# Fitting a minibinder to the helical face of a DUF1330 protein

The starting design is a helical minibinder of 81 residues. In the model, it lays its second and third helices against a helical face of the target, a DUF1330 domain-containing protein from Anaerofustis.

Target sequence: MSYYFIVNIYLKEKSKPEEYKDYIDLVKPIVEKYGGEYLVRTDEITYLTDDYTPDRIIIIRFKDIHSLNKCFDSKEYKQIENKRTGFVRSEAVVIGGSDENM

Starting binder sequence: SRAAREAERILRELERAEERVESPDIRELMRAIHDHYASRIARLARQGDDERIAEAVQELQQNFAILLEEEREEQEAARQQ

A model of the two together, with the target as the first chain:
């Protein structure tokens, strides 16, 4: 079944958007090399409660857990990982497809 | 600037190295990374930011080294199957 990587992104310094853009431009081809498909990547967010305010939300589908693990364990992804933490805070989960979500 | 000229030389050198890569998946990723850094370096050159140009070049070279090693490992694994 499909697996979904879901991440909330909080920019540490909203006045420096170019560094974040450079990060997401670099990570996209890495994700795609390992079979990840971006379903959602947006900063157009309506907050329904005042305690959940991510600056961006990303949802990526992988065909299986092995592809997802290969992506995020890859040396090319890890090379950029430390630079990301200088620009963003993120919270992420991986969820499996349910019987009816496919 | 001298940093921008050196960066252009390195970009062309790495483009030639990319062309010799046999794995289509790795070559495609190297091209995407090369294009990203070429665009970033052009922006930094317009800003006159030589220090960040040098950092970008170092990152690009590191990323290519990682992907070239990955190709070598894939070729080794393929011979074991």
């Amino acid at each position: 079944m499909s697996y979904y990587f879901i991440v909330n992104i909080y920019l540490k310094e909203k006045s420096k958007p170019e560094e974040y853009k450079d990060y997401i431009d670099l990570v996209k081809p890495i994700v795609e090399k390992y079979g990840g498909e971006y379903l959602v990547r947006t900063d157009e967010i309506t907050y329904l409660t005042d305690d959940y305010t991510p600056d961006r939300i990303i949802i990526i589908r992988f065909k299986d857990i092995h592809s997802l693990n290969k992506c995020f364990d890859s040396k090319e992804y890890k090379q950029i990982e430390n630079k990301r933490t200088g620009f963003v805070r993120s919270e992420a989960v991986v969820i499996g497809g349910s019987d009816e979500n496919m | 600037s001298r940093a921008a000229r050196e960066a252009e030389r390195i970009l062309r050198e790495l483009e030639r190295a990319e062309e010799r890569v046999e794995s289509p998946d790795i070559r495609e990723l190297m091209r995407a990374i090369h294009d990203h850094y070429a665009s970033r370096i052009a922006r930094l050159a317009r800003q006159g930011d030589d220090e960040r140009i040098a950092e970008a070049v170092q990152e690009l070279q590191q990323n290519f080294a990682i992907l070239l090693e990955e190709e070598r490992e894939e070729q080794e694994a393929a011979r074991q199957q």

Binder helix 2 covers the target's Leu26, Pro29 and Ile30 and extends arginines toward its Glu18 and Asp22. Helix 3 runs along the target's stretch from Lys75 to Lys83.

Structures and outcomes here are computed, not measured: each effect rests on how a structure prediction rates the interface. Every variant is made from, and compared with, the baseline, meaning the best design so far.

## Helix 3 and the neighbouring face of helix 2

Problem: What does E59R, a charge reversal on binder helix 3, do?

Solution: Computed binding goes down sharply. The binder's Glu59 lies against the target's Lys83, whereas the arginine variant cannot be placed with confidence. A positive charge beside that lysine is a plausible cause.

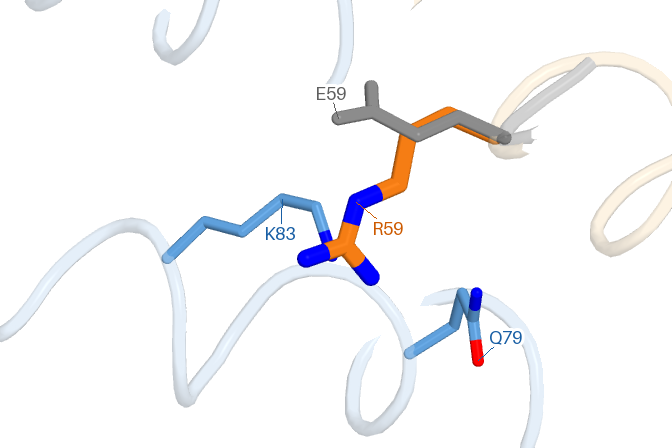
E59R, laid onto the earlier design's pose near the target's Gln79 and Lys83, with the old side chain gray, the new one orange and target residues blue. In every panel, a dashed line is a polar contact in that particular model; some don't hold up in repeat predictions, and the text doesn't count them.

Problem: One turn along the helix, how does N63L fare?

Solution: It is expected to help, and it joins the baseline. The binder's Asn63 only grazes the target's Gln79, while leucine nestles against Leu26, Glu76, Gln79 and Ile80. A nonpolar side chain of similar size probably suits this spot because it can cover the target's leucine and isoleucine without burying a polar amide.

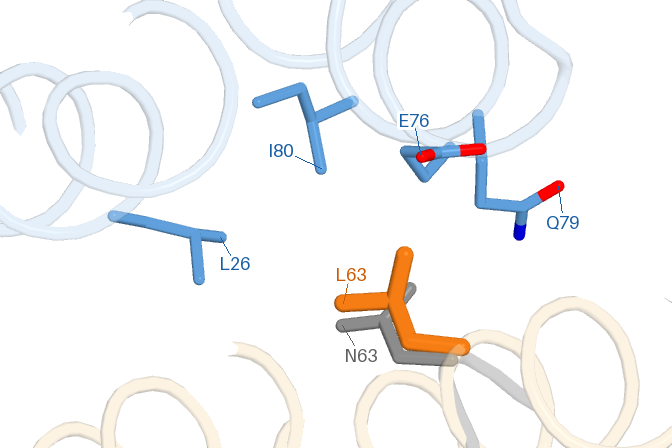
N63L with the target's Leu26, Glu76, Gln79 and Ile80.

Problem: What follows from editing both helices with L29M+Q62L+E70R?

Solution: Computed binding drops steeply, and no reliable pose emerges. In the baseline, the binder's Leu29 rests on the target's Pro29, Ile30 and Lys33, its Gln62 hydrogen-bonds to Gln79, and its Glu70 pairs with Lys33. Arginine could repel that lysine, but no single edit can be blamed.

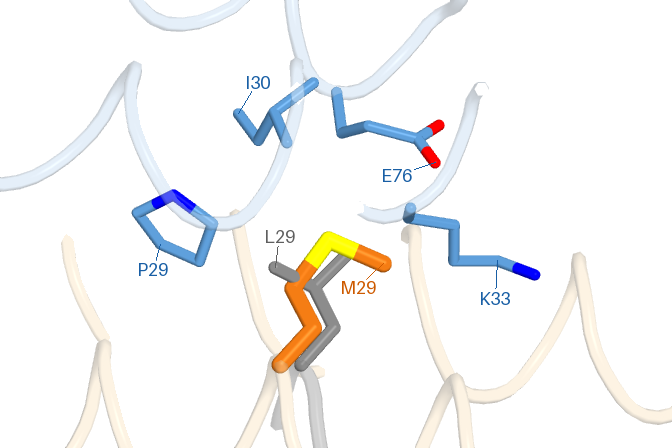
L29M with the target's Pro29, Ile30, Lys33 and Glu76.

Problem: Does it matter if H36F exchanges one ring for another on helix 2?

Solution: The edit is expected to hurt. Both rings lie on the target's Asp22 and Leu26, but only histidine can hydrogen-bond to the backbone of Asp22. The binder also loses the packing of Ile33 on Leu26 and of Arg40 on Asp22, plus the salt bridge from Arg43 to Glu18. The polar ring may help seat the whole helix.

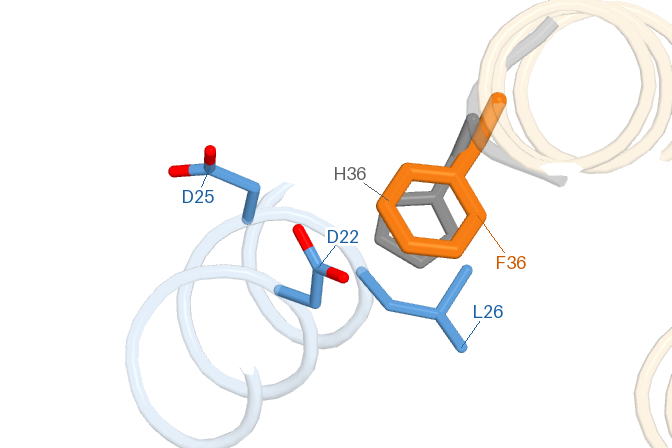
H36F with the target's Asp22, Asp25 and Leu26.

Problem: How does the design respond to the shorter side chain of L67V?

Solution: Computed binding falls a long way. The binder's Leu67 leans on the target's Glu76, but the variant adopts another pose, with valine merely brushing the target's Val40 and Ile59. Leucine's reach may be needed to hold the original arrangement.

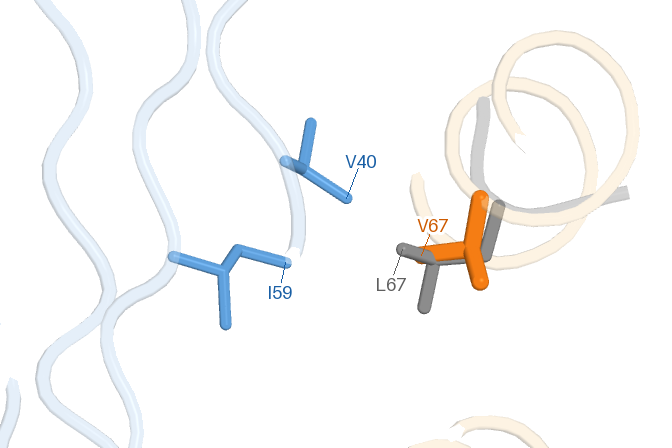
L67V near the target's Val40 and Ile59, with the old binder laid onto the new pose.

## The nonpolar side chains of helix 2

Problem: What happens when L29F brings in an aromatic ring?

Solution: This is expected to hurt badly. Phenylalanine keeps leucine's contacts with the target's Pro29, Ile30 and Lys33 and adds Glu76. However, the binder's Ala32 leaves Pro29, and its Ile66 and Leu67 leave Glu76. The ring seems to act as a wedge, gaining contact at its neighbours' expense.

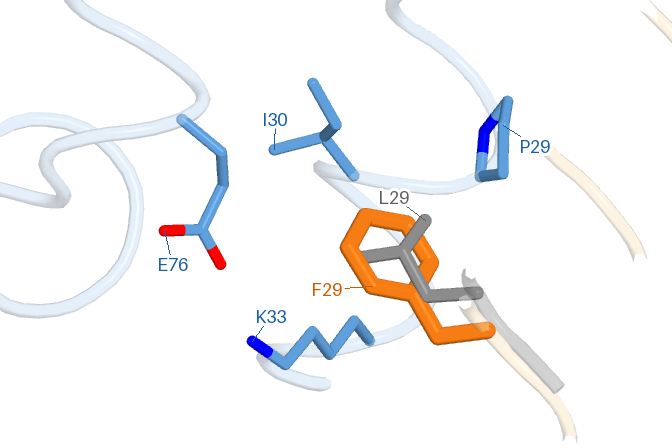
L29F with the target's Pro29, Ile30, Lys33 and Glu76.

Problem: What about I33L, which swaps one isomer for another?

Solution: Computed binding goes down. The binder's Ile33 sits firmly on the target's Leu26, which leucine hardly reaches. The two are equally large and similarly nonpolar, so the position of the branch probably matters.

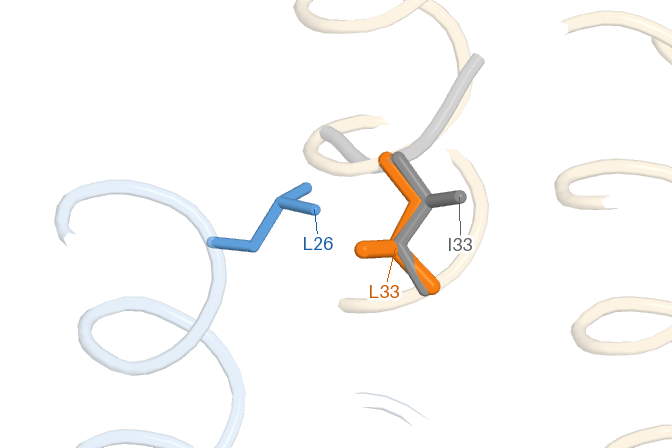
I33L with the target's Leu26.

Problem: Near the start of helix 2, what is the effect of I26F?

Solution: Computed binding holds about level, and the baseline stays. The binder's Ile26 only skims the target's Lys33, while phenylalanine rests on the target's Val40 in a different pose. Since the binder has moved, the tie says little about a ring's fit at the original site.

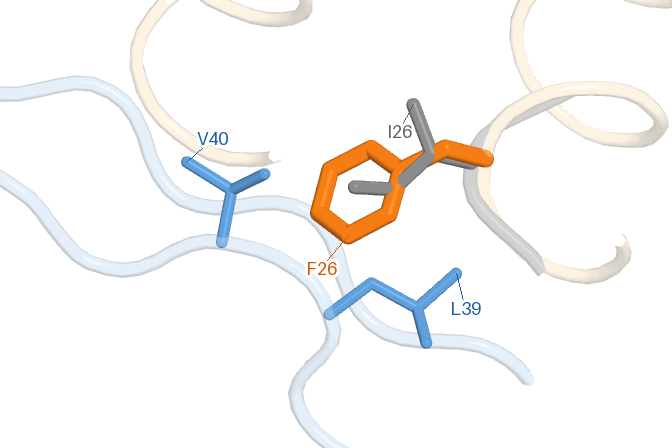
I26F near the target's Leu39 and Val40, with the old binder laid onto the new pose.

## Polar and charged positions

Problem: How does Q62D, which adds an acid to helix 3, turn out?

Solution: Computed binding goes up, and the edit is carried forward. The binder's Gln62 hydrogen-bonds to the target's Gln79, whereas the shorter aspartate scarcely meets it. The contacts do not explain the gain, though they suggest this hydrogen bond is dispensable.

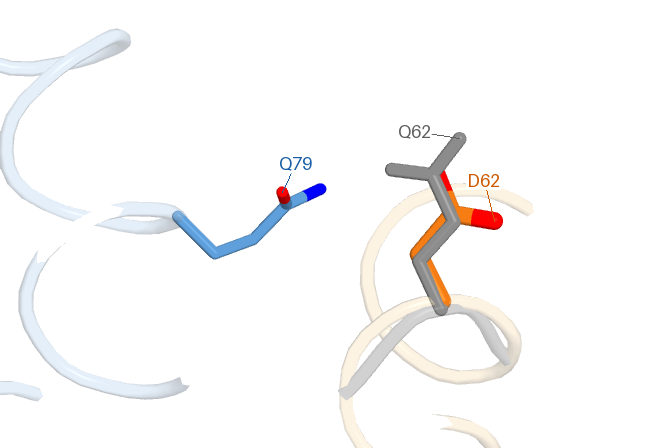
Q62D with the target's Gln79.

Problem: What does E18I do on binder helix 1?

Solution: It is expected to make little difference and is not kept. Neither glutamate nor isoleucine makes lasting contact with the target here, so the added nonpolar surface has no partner.

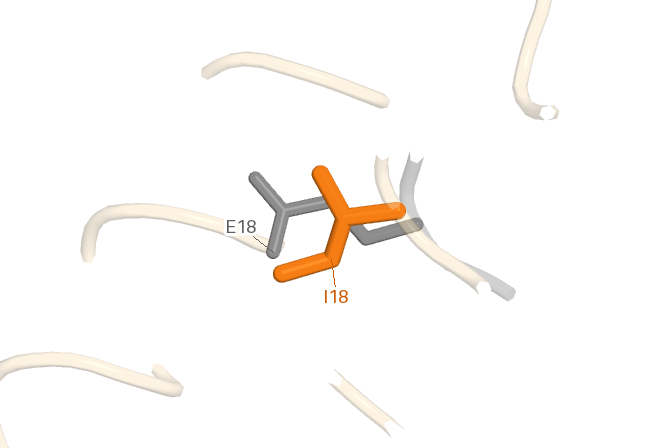
E18I, with no target residue close enough to draw.

Problem: What comes of trimming away a charge with E70A?

Solution: Computed binding declines. In the baseline, the binder's Glu70 forms a salt bridge with the target's Lys33 and a hydrogen bond with Tyr34, despite lying near the like-charged Glu76. Alanine loses touch with the target, although the binder's His36 gains packing on Asp25. The acid's favorable partners apparently outweigh the nearby repulsion.

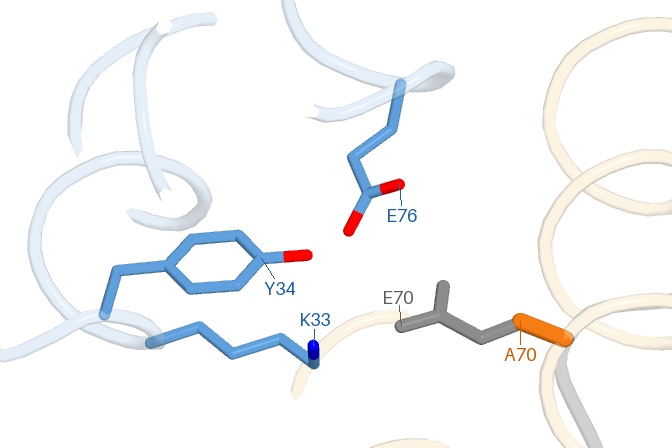
E70A with the target's Lys33, Tyr34 and Glu76.

Problem: How does the more positive variant D25A+R40K+E55K compare?

Solution: The set is expected to help, and all three edits enter the baseline. Binder position 25 only brushes the target's Lys33, before and after. Lys40 keeps arginine's packing and salt bridge with the target's Asp22 and also lies against Glu18, though it comes near the positive Lys83. Lys55 pairs with the target's Glu19, where Glu55 has no steady partner.

Elsewhere, the binder's His36 gains hydrogen bonds to Asp22 and Asp25. Its Arg43 and Arg52 lose their bridges to Asp22 and Glu19 respectively, and its Glu59 stops packing on Lys83. A better charge match to the target's acidic patch is a reasonable reading, but the credit belongs to the set.

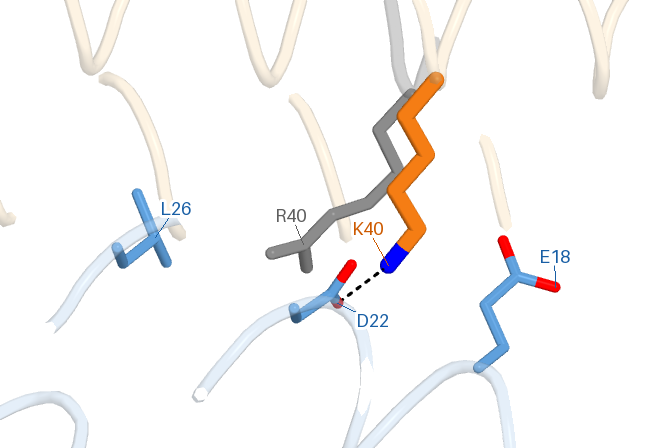
R40K with the target's Glu18, Asp22 and Leu26.

Problem: Returning to binder position 59, what does E59Y do?

Solution: Computed binding goes down. In this baseline, Glu59 forms a salt bridge with the target's Lys83 while sitting near the acidic Glu19 and Asp22. Tyrosine lies against Lys83 but cannot pair with its charge. Together with the arginine result, this suggests that the negative charge is what counts.

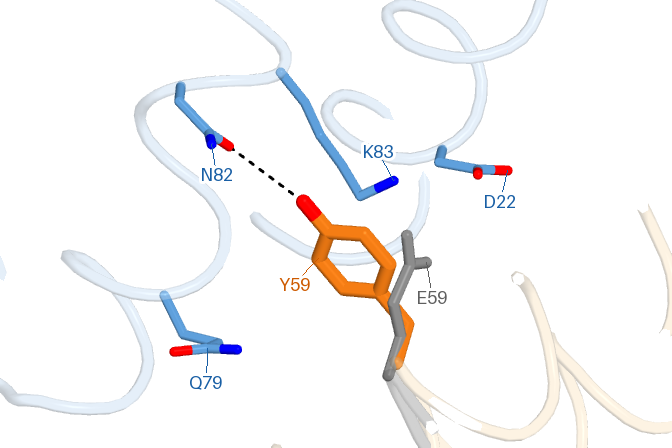
E59Y with the target's Asp22, Gln79, Asn82 and Lys83.

Problem: What is the result of adding an acid with I66E?

Solution: The change is expected to hurt. The binder's Ile66 spreads across the target's Lys75, Glu76 and Gln79. Glutamate gains a salt bridge with Lys75 but packs on that residue alone. The new ion pair apparently cannot repay the broader contact it replaces.

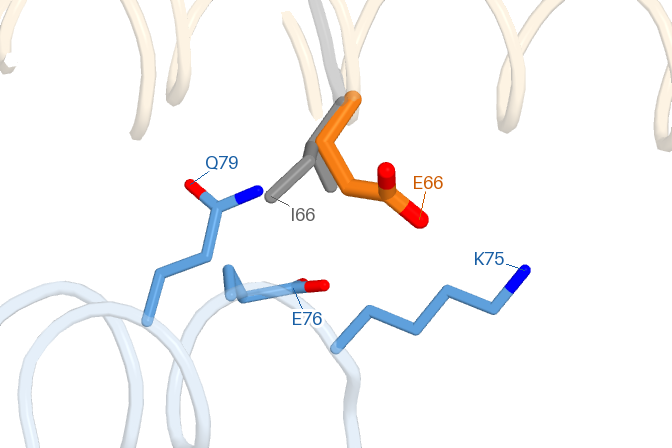
I66E with the target's Lys75, Glu76 and Gln79.

## Across both helices and along the rim

Problem: How does H34Y on helix 2 fare?

Solution: Computed binding is essentially unchanged, so the baseline stands. Although binder position 34 is next in sequence to Ile33, neither ring placed there steadily engages the target.

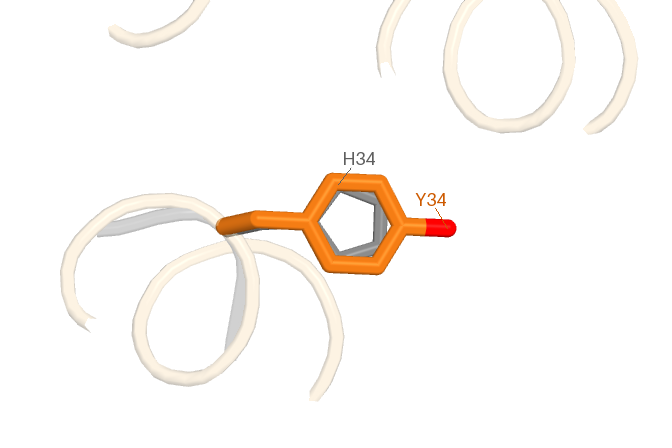
H34Y, with no target residue close enough to draw.

Problem: What do the edits L29E+K55L+D62H do together?

Solution: Computed binding goes down by a wide margin. The binder's Glu29 forms a salt bridge with the target's Lys33, but gives up leucine's cover of Pro29 and Ile30 and approaches the like-charged Glu76. Leu55 loses the bridge to the target's Glu19, and His62, like aspartate, hardly touches Gln79. Lost nonpolar packing and lost charge pairing may both contribute.

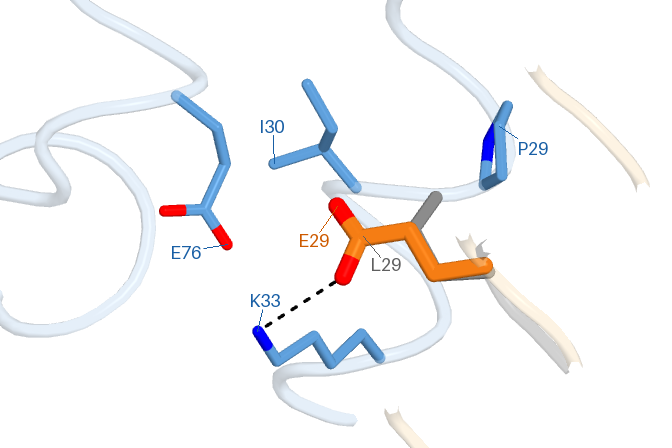
L29E with the target's Pro29, Ile30, Lys33 and Glu76.

Problem: What happens with the neutral amides of R43Q+E59N+L67N?

Solution: The combination is expected to hurt greatly. The binder's Gln43 and Asn59 lose the salt bridges to the target's Glu18 and Lys83. Asn67 only grazes Lys33 and Glu76, and the binder's Leu63 also lets go of Glu76. New contacts from the binder's Leu29 to Glu76 and Asp62 to Gln79 evidently do not compensate, though each edit's share is unknown.

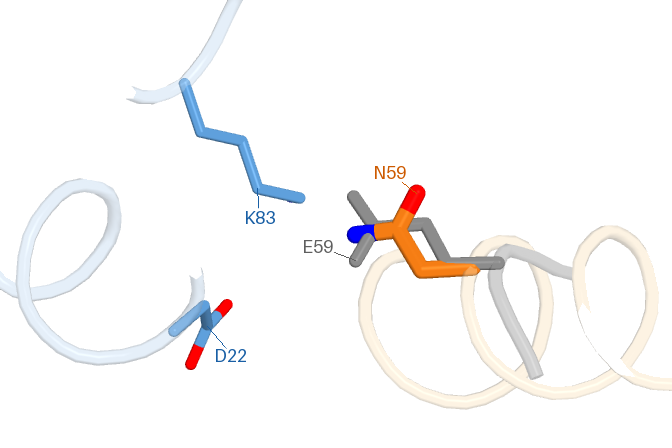
E59N with the target's Asp22 and Lys83.

Problem: What does L44D do late in helix 2?

Solution: Computed binding stays much the same, and the edit is not adopted. The binder's Leu44 makes only glancing contact with the target's Glu18, and aspartate puts a like charge near it. The binder also loses Ile33's packing on Leu26 and His36's hydrogen bond to Asp25. The contacts do not explain why this costs so little.

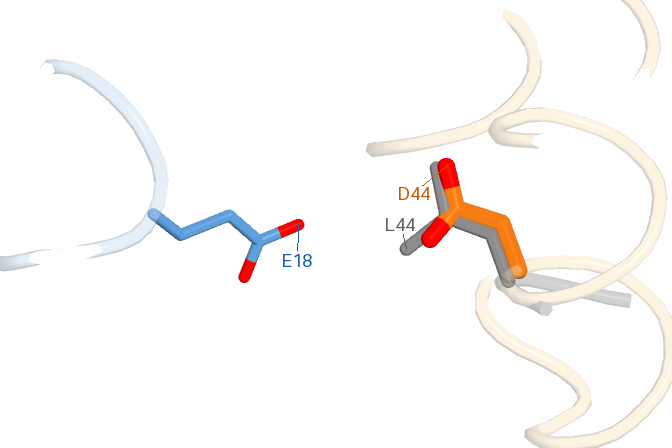
L44D with the target's Glu18.

## What this target wants

The best design carries D25A+R40K+E55K+Q62D+N63L. Its computed binding is far above the starting design's, and its interface is predicted with confidence.

Final binder sequence: SRAAREAERILRELERAEERVESPAIRELMRAIHDHYASKIARLARQGDDERIAKAVQELQDLFAILLEEEREEQEAARQQ

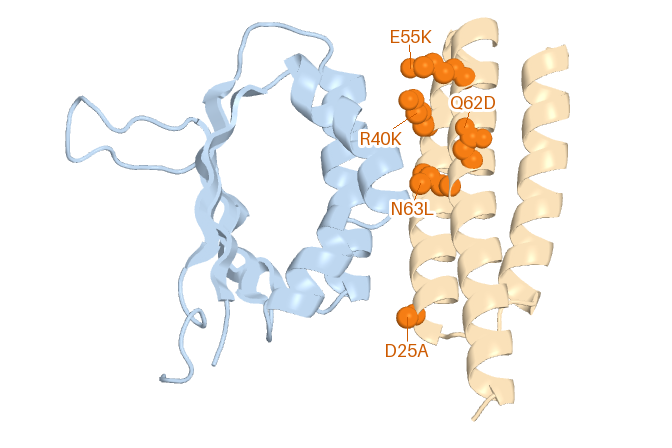
The final complex, with the target pale blue, the binder pale orange and the side chains that differ from the start as orange spheres.

The predictions favor a closely fitted nonpolar centre. The binder's Leu29 covers the target's Pro29 and Ile30, with Ala32 alongside, and its Ile33 and Tyr37 rest on Leu26. On helix 3, Leu63 reaches the target's Ile80 and joins Ile66 and Leu67 against the stretch from Lys75 to Gln79.

Around that centre, they favor matched polar groups. Binder position 36 suits a ring that can hydrogen-bond near the target's Asp22 and Asp25. Positive side chains at binder positions 40, 43, 52 and 55 face the acidic patch of Glu18, Glu19 and Asp22, while glutamates at 59 and 70 pair with the target's Lys83 and Lys33. Aspartate is preferred to glutamine at binder position 62, for no clear structural reason.

The predictions argue against a bulky ring at binder position 29, altered branching at 33, a purely nonpolar ring at 36, a shorter side chain at 67, removing the acid at 59 or 70, and trading the broad packing at 66 for a salt bridge. The edits tried at binder positions 18, 34 and 44, at or beyond the rim, leave computed binding about where it was.